Biochemist: The target is a DUF6438 domain-containing protein from Bacteroidota: MIRLIVLSFLVFTLSCKSTKQSTNNDFPIIMMEKTTCMGTCPAFIFNVYPDGSATYKGTHNVTNIGDFIAKLTDEQLNNLKNSFNEADFFNFANVYSANVSDLPTTFIYYHNGKENLKVTDYYDAPDKLKDLEKKVEDFISTLDWQKK

The starting design is a 64-residue minibinder: QSLAQELMFFFLKVFPEVRFSEEMMQLMVKKMMKKLKEQPLSEEEMEKLAKQYYEEVKEELEQQ

In silico complex, binder last:
Amino acid sequence: MIRLIVLSFLVFTLSCKSTKQSTNNDFPIIMMEKTTCMGTCPAFIFNVYPDGSATYKGTHNVTNIGDFIAKLTDEQLNNLKNSFNEADFFNFANVYSANVSDLPTTFIYYHNGKENLKVTDYYDAPDKLKDLEKKVEDFISTLDWQKK
Amino acid sequence: QSLAQELMFFFLKVFPEVRFSEEMMQLMVKKMMKKLKEQPLSEEEMEKLAKQYYEEVKEELEQQ
């Protein structure tokens, strides 16, 4: 008489616990650092996190000396990510260097959720990478930085 | 900067040619943070452990 159709489809999704999700906002998705040189090179560290929070530490030849925070809008965050994507970031080398002394180094990092790369740019980087670095530096200057 | 972020960039320095998955990075950070809670470590000791943890985590993920 009665075939009880056991509706066991109901909640496969509820058993899906990500035991690893606790560290997503512990890591930046974008970072750029510039080191000092023998001249007037700006020196700072800039980080952006998945939730759009950002940090900046300025040390030399920059307007903002010390530690600062900002919050990116969703539009700002997406525009910044698109700059990396349009540069074809993941096809750069991990290091651009030469036997040349007394130049600053730029470190630049991006994680898109599937891939990540940190590029060390000391010397002879492609124009596309130098253009991206300048776009990021210009973007930093547009943010509303609050002293920490 | 959190300790987790400092460890991430440390691992990226030790392994400049490795493209870490998010899961692999999280596991390595977890192992090193646990060790640092037990005892202080020099940079040389941390580099040795990083290489050890890299091989351990690779094997752990391949067995899943």

How does it sit?

Structural biologist: All the structures and binding effects we discuss are computed, not measured. The binder's first helix lays Met8, Phe9 and Leu12 across a patch formed by target Phe27, Pro28, Met31, Tyr109 and Lys118, while its Gln5 hydrogen-bonds to target Asn47 and Tyr49. The following loop adds backbone hydrogen bonds and a salt bridge from Arg19 to target Glu115. The second helix leans on target Phe27. This design is our first baseline.

Biochemist: The first variant changes Glu22 to Trp and Gln26 to Glu in the binder's second helix. Glu22 only grazes target Asn24 and His111, and Gln26 rests on target Phe27.

Structural biologist: Predicted binding is improved, and this becomes the baseline. Trp22 packs against target Phe27, Ile29, His111 and Gly113 and hydrogen-bonds to His111, while Glu26 stays on Phe27. Binder Phe20 gains backbone bonds to target His111 and Asn116. The indole plausibly covers nonpolar surface that glutamate leaves bare, though the two substitutions share the result.

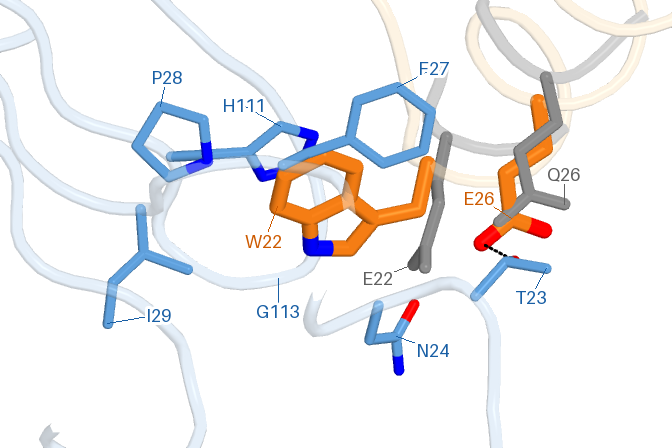
Glu22 to Trp and Gln26 to Glu near target Phe27, Ile29 and His111, with old side chains gray, new ones orange and target residues blue. Throughout, dashed lines are the polar contacts of just the one model drawn; some don't hold up in repeat predictions, and the text doesn't count them.

Biochemist: What about Leu12 to Val, Glu17 to Asp and Val29 to Thr? On the target, Leu12 touches Tyr109 and Lys118, Glu17 brushes Asn94, and Val29 meets Phe27.

Structural biologist: That scores far above the baseline, and all three carry forward. Val12 keeps only target Lys118, Asp17 hydrogen-bonds to target Asn94, and Thr29 stays on target Phe27. Binder Trp22 trades target Gly113 for Pro50, and Met25 reaches target Phe27. Shorter side chains at 12 and 17 may let the binder settle better, but no substitution can be singled out.

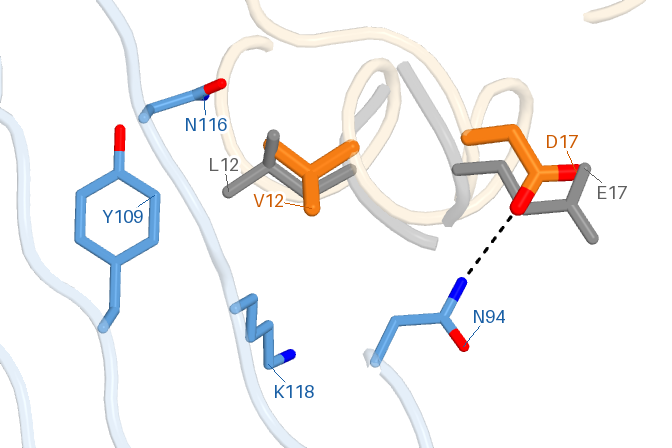
Leu12 to Val and Glu17 to Asp, with target Asn94, Tyr109 and Lys118.

Biochemist: Take Ser21 to Gln, Met25 to Tyr and Glu26 to His. Ser21 skims target His111, Gly113 and Lys114. The other two lie against target Phe27, and Glu26 also hydrogen-bonds to target Ser22.

Structural biologist: Predicted binding is sharply reduced, and the binder has no reliable placement. Two new rings might crowd target Phe27, but that is conjecture.

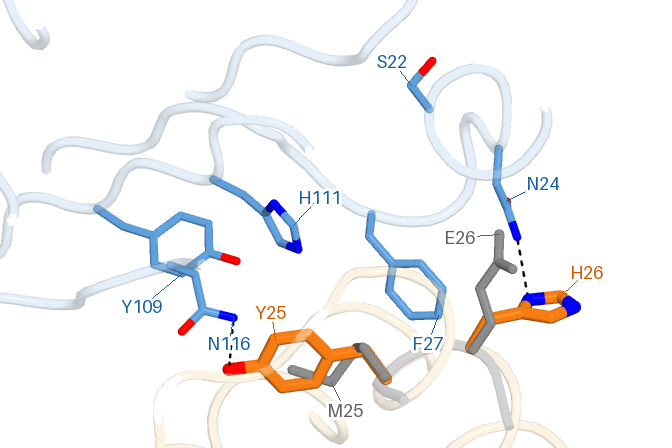
Met25 to Tyr and Glu26 to His, with target Ser22, Phe27 and His111.

Biochemist: And Gln5 to Arg, Phe9 to Leu and Phe20 to Val? Gln5 bonds to target Asn47 and Tyr49, Phe9 sits among target Pro28, Met31, Tyr109 and Lys118, and Phe20 packs on target Asn116.

Structural biologist: The variant falls far below the baseline, with no trustworthy pose. Replacing a neutral amide with a long cation while shrinking two aromatics probably disturbs several anchors at once.

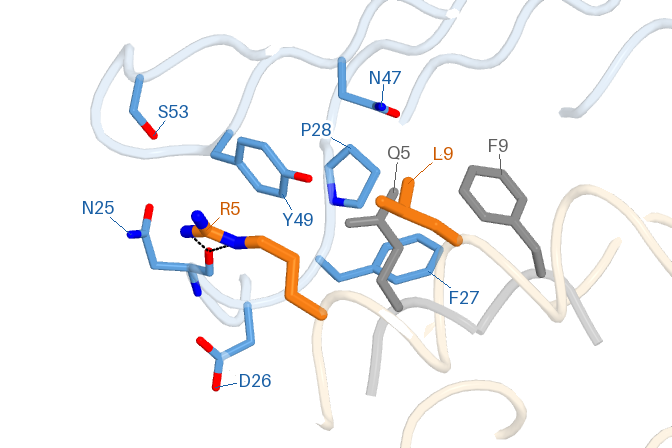
Gln5 to Arg and Phe9 to Leu, with target Pro28, Asn47 and Tyr49.

Biochemist: Suppose Trp22 to Glu comes alone. The tryptophan now contacts target Ser22, Phe27, Ile29, Pro50 and His111.

Structural biologist: Predicted binding is reduced. Glu22 finds hydrogen bonds to the backbone of target Thr23 and Asn24, but gives up target Phe27, Ile29 and Pro50. This isolates the tryptophan's contribution, and suggests that nonpolar packing is worth more here than extra polar bonds.

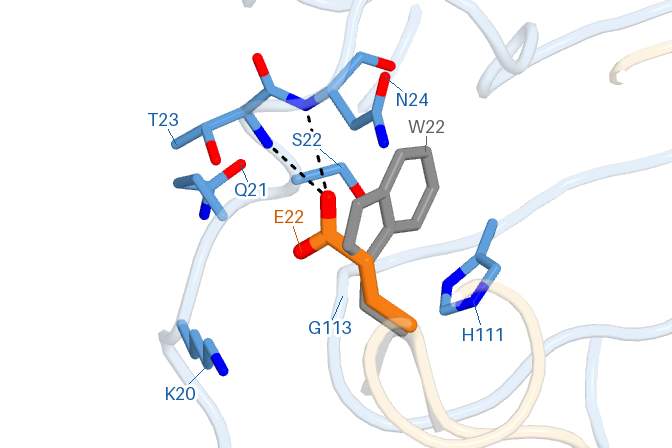
Trp22 to Glu, with target Ser22, Thr23, Asn24 and His111.

Biochemist: How about Gln5 to Trp, Ser21 to Glu and Glu26 to Gln? On the target, Gln5 packs on Pro28 and Tyr49 besides making its hydrogen bonds, Ser21 hardly touches anything, and Glu26 meets Ser22 and Phe27.

Structural biologist: It scores much lower than the baseline, and its docking is uncertain. An indole cannot mimic an amide's paired donor and acceptor, which may matter, although the other substitutions could contribute.

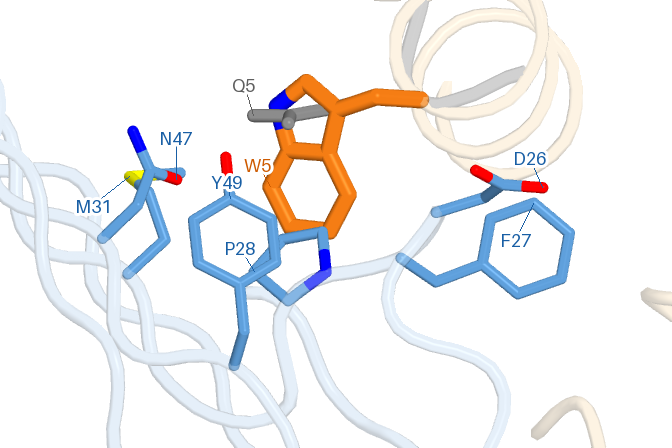
Gln5 to Trp, laid onto the earlier design's pose, with target Pro28, Asn47 and Tyr49.

Biochemist: What happens with Met25 to Gln? That second-helix methionine rests against target Phe27.

Structural biologist: Predicted binding is greatly improved, making this the new baseline. Gln25 still packs on target Phe27. Elsewhere, binder Arg19 gains packing against target Phe90 and Glu115, and Trp22 regains target Gly113. A polar side chain of similar length may seat the neighboring loop better, but the contacts at 25 don't explain the gain.

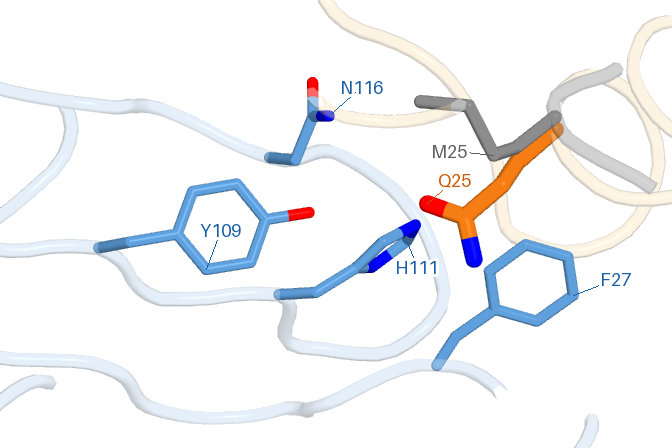
Met25 to Gln, with target Phe27, Tyr109, His111 and Asn116.

Biochemist: Consider Phe9 to Ala and Glu23 to Phe. Phe9 fills the patch around target Met31 and Tyr109, whereas Glu23 just reaches target Lys20.

Structural biologist: This lands far below the baseline, without a dependable pose. Alanine would leave a gap that a ring at the periphery is unlikely to offset, though the two effects aren't separated.

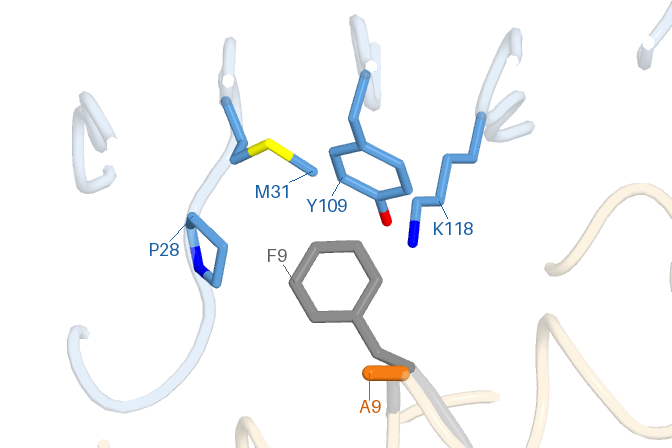
Phe9 to Ala, laid onto the earlier design's pose, with target Pro28, Met31, Tyr109 and Lys118.

Biochemist: In the loop, what of Pro16 to His and Ser21 to Glu? Pro16's backbone bonds to target Asn94, and Ser21 lightly touches target His111 and Gly113 through Glu115.

Structural biologist: Predicted binding is reduced, and the binder adopts a different pose in which neither new residue keeps a consistent target contact. Losing proline may loosen the loop, or the new acid may be repelled by target Glu115.

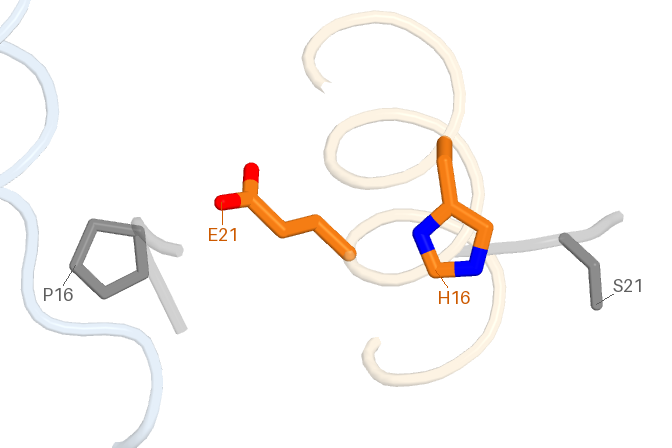
Pro16 to His and Ser21 to Glu, with the old binder laid onto the new pose and no target residue close enough to draw.

Biochemist: And Pro16 to Thr by itself, at that backbone link to target Asn94?

Structural biologist: It scores far below the baseline. Yet Thr16 keeps the link, and binder Gln25 adds a hydrogen bond to target Tyr109, so contacts don't account for the drop. Proline restricts backbone rotation and may hold the loop in a useful shape, which would fit the histidine variant too.

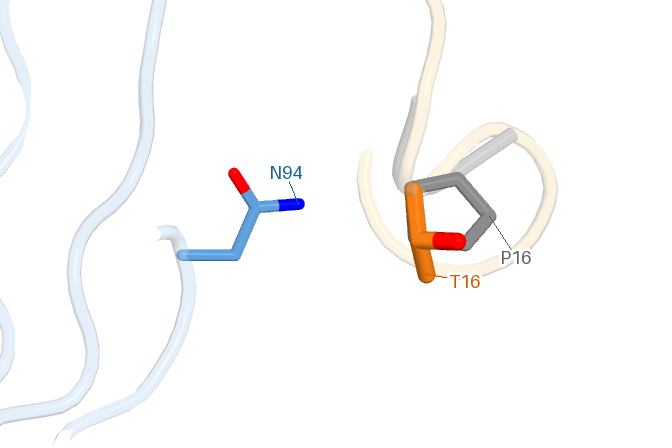
Pro16 to Thr beside target Asn94.

Biochemist: Now Phe20 to Ser and Trp22 to Phe. Phe20 packs on target Asn116 and makes backbone bonds to it and His111. Trp22 spans target Ser22, Phe27, Ile29, Pro50, His111 and Gly113.

Structural biologist: Predicted binding is heavily reduced, and no convincing pose emerges. Serine can make the same backbone bonds in principle, but Phe20's ring may help position them. A smaller aromatic at 22 could also cost packing.

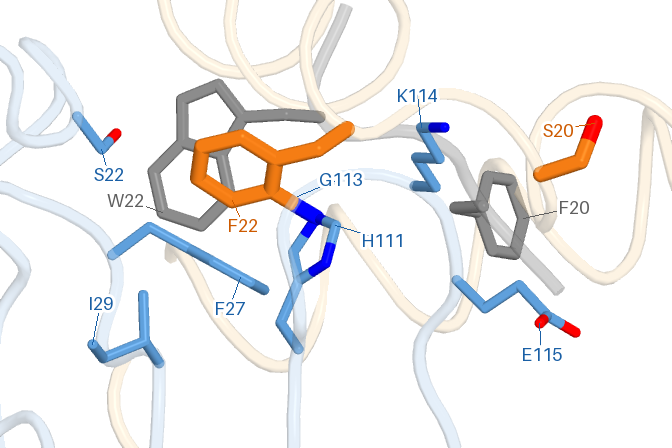
Phe20 to Ser and Trp22 to Phe, with target Phe27, Ile29, His111 and Gly113.

Biochemist: What about Phe9 to Gln, Phe20 to Met and Trp22 to Glu? Their target contacts include Tyr109, Asn116 and Ile29, respectively.

Structural biologist: The variant scores far lower than the baseline and cannot be placed with confidence. Glu22 alone is already unfavorable in an earlier baseline, and removing two more rings probably compounds the loss.

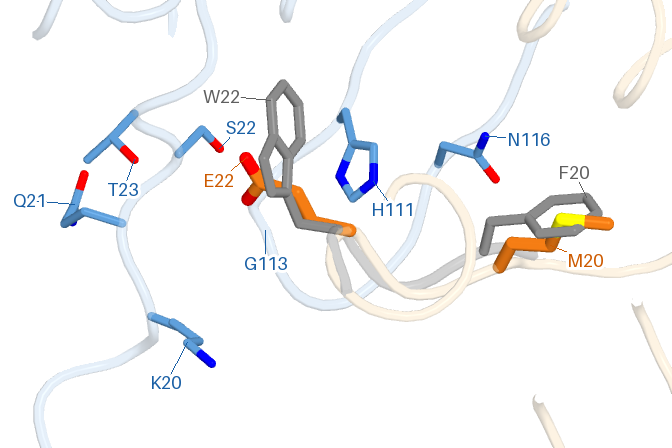
Phe20 to Met and Trp22 to Glu, laid onto the earlier design's pose, with target Ser22, His111 and Asn116.

Biochemist: Take Val12 to Glu, Arg19 to Thr and Thr29 to Gln. Val12 touches target Lys118, and Thr29 target Phe27. Arg19 pairs with target Glu115, bonds to the backbone of target Phe90, and packs on both and on Leu117.

Structural biologist: Predicted binding is greatly reduced, leaving the pose undetermined. Threonine lacks arginine's reach and charge, a plausible cause among the three. Any attraction between Glu12 and target Lys118 apparently fails to compensate.

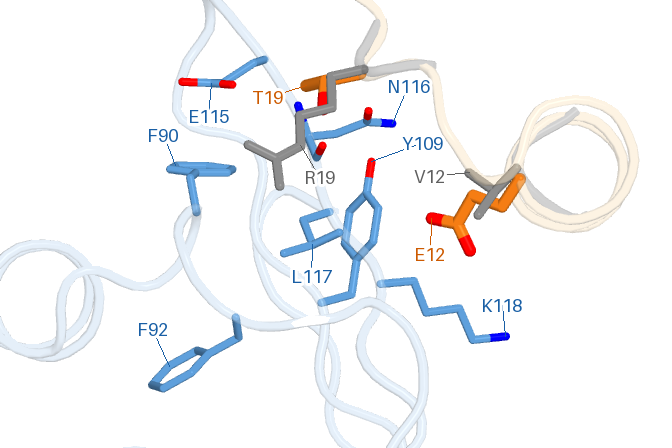
Val12 to Glu and Arg19 to Thr, laid onto the earlier design's pose, with target Phe90, Glu115 and Lys118.

Biochemist: And Arg19 to Lys, Gln25 to Ser and Thr29 to Val? Arg19 links target Phe90 and Glu115, while the others flank target Phe27.

Structural biologist: Together they score far below the baseline. Ser25 and Val29 still touch target Phe27, but Lys19 merely packs on target Glu115, losing the salt bridge and the Phe90 bond. Binder Met8 also leaves target Pro28, and Phe20 loses a backbone bond to target Asn116. Arginine's branched guanidinium may matter beyond its charge, although it isn't changed alone.

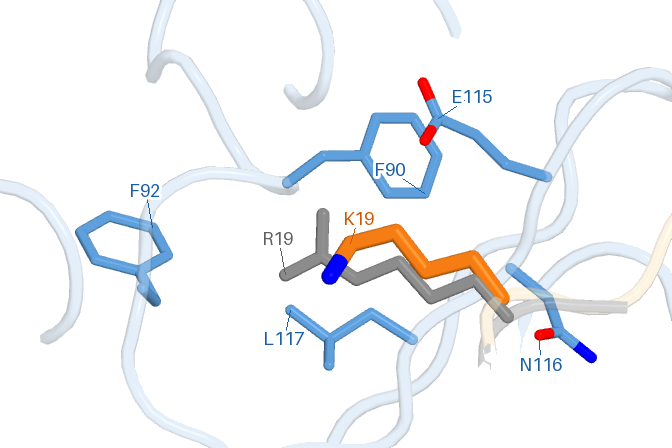
Arg19 to Lys, with target Phe90, Glu115 and Leu117.

Biochemist: How do Phe9 to Met and Arg19 to Trp fare? One sits by target Met31 and Tyr109, the other by target Glu115 and Leu117.

Structural biologist: Predicted binding is much reduced, with no credible arrangement of the complex. Tryptophan cannot form the salt bridge, and flexible methionine may fill the patch less well than a flat ring. Either could be responsible.

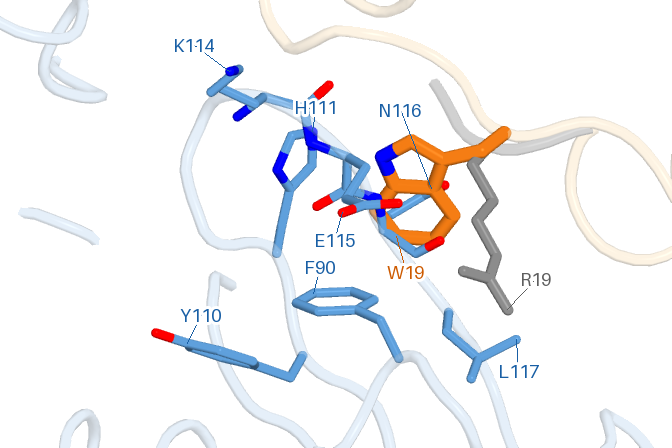
Arg19 to Trp, laid onto the earlier design's pose, with target Phe90, Glu115 and Leu117.

Biochemist: What does Phe9 to Glu do alone, amid target Pro28, Met31, Tyr109 and Lys118?

Structural biologist: That single substitution scores far below the baseline and leaves no reliable pose. Despite the nearby lysine, the patch seems to need nonpolar bulk, and burying a carboxylate is costly. A preference for the ring would also fit the Leu, Ala, Gln and Met variants.

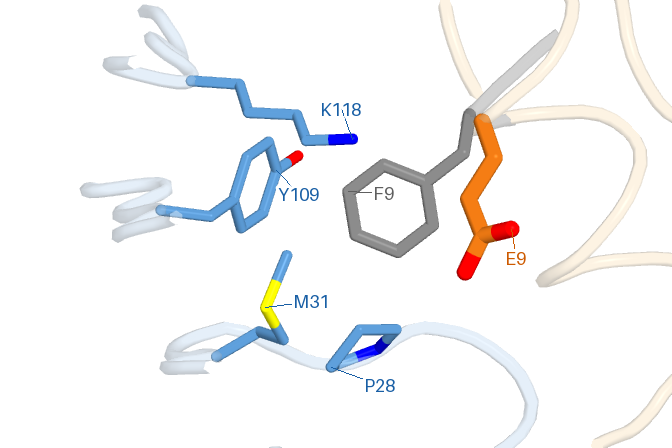
Phe9 to Glu, laid onto the earlier design's pose, with target Pro28, Met31, Tyr109 and Lys118.

Biochemist: Consider Met8 to Gln and Trp22 to Met. Met8 lies on target Phe27, Pro28 and Tyr109, and Trp22 covers target Phe27, Ile29, Pro50 and their neighbors.

Structural biologist: Predicted binding is reduced. Gln8 keeps its packing and adds hydrogen bonds to target Tyr109 and the Pro28 backbone. Met22 retains target Ser22, His111 and Gly113 but loses Phe27, Ile29 and Pro50, the same three that Glu22 loses. That suggests the missing indole matters, though Gln8 may share the cost.

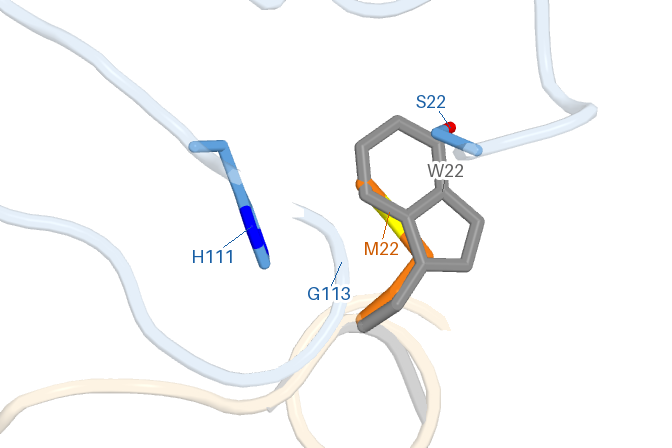
Trp22 to Met, with the old binder laid onto the new pose, beside target Ser22, His111 and Gly113.

Biochemist: Which design comes out best overall?

Structural biologist: The baseline carrying Leu12 to Val, Glu17 to Asp, Glu22 to Trp, Met25 to Gln, Gln26 to Glu and Val29 to Thr. It scores far above the start, with a confidently predicted interface.

Its sequence is: QSLAQELMFFFVKVFPDVRFSWEMQELMTKKMMKKLKEQPLSEEEMEKLAKQYYEEVKEELEQQ

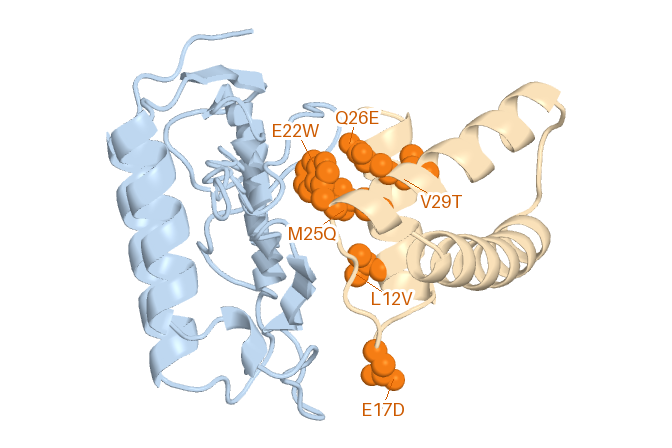
The whole final complex, with the target pale blue, the binder pale orange and side chains that differ from the start as orange spheres.

Biochemist: So what does this target want from a binder?

Structural biologist: The predictions favor two aromatic anchors: Phe9 on target Pro28, Met31, Tyr109 and Lys118, and Trp22 reaching target Phe27, Ile29 and Pro50. Between them they favor Pro16, probably for loop shape, and beside target Phe27 they prefer Gln25 to methionine. Single substitutions support each of these choices.

Evidence from combined substitutions also points to Gln5's amide for target Asn47 and Tyr49, Arg19 for target Glu115 and Phe90, and Phe20 against target Asn116. Met8, Val12 and Thr29 add packing, though their individual worth is unresolved.

The predictions argue against shrinking the aromatics or making them acidic, replacing the proline, or treating lysine as equivalent to arginine. Here, extra hydrogen bonds do not appear to make up for lost packing.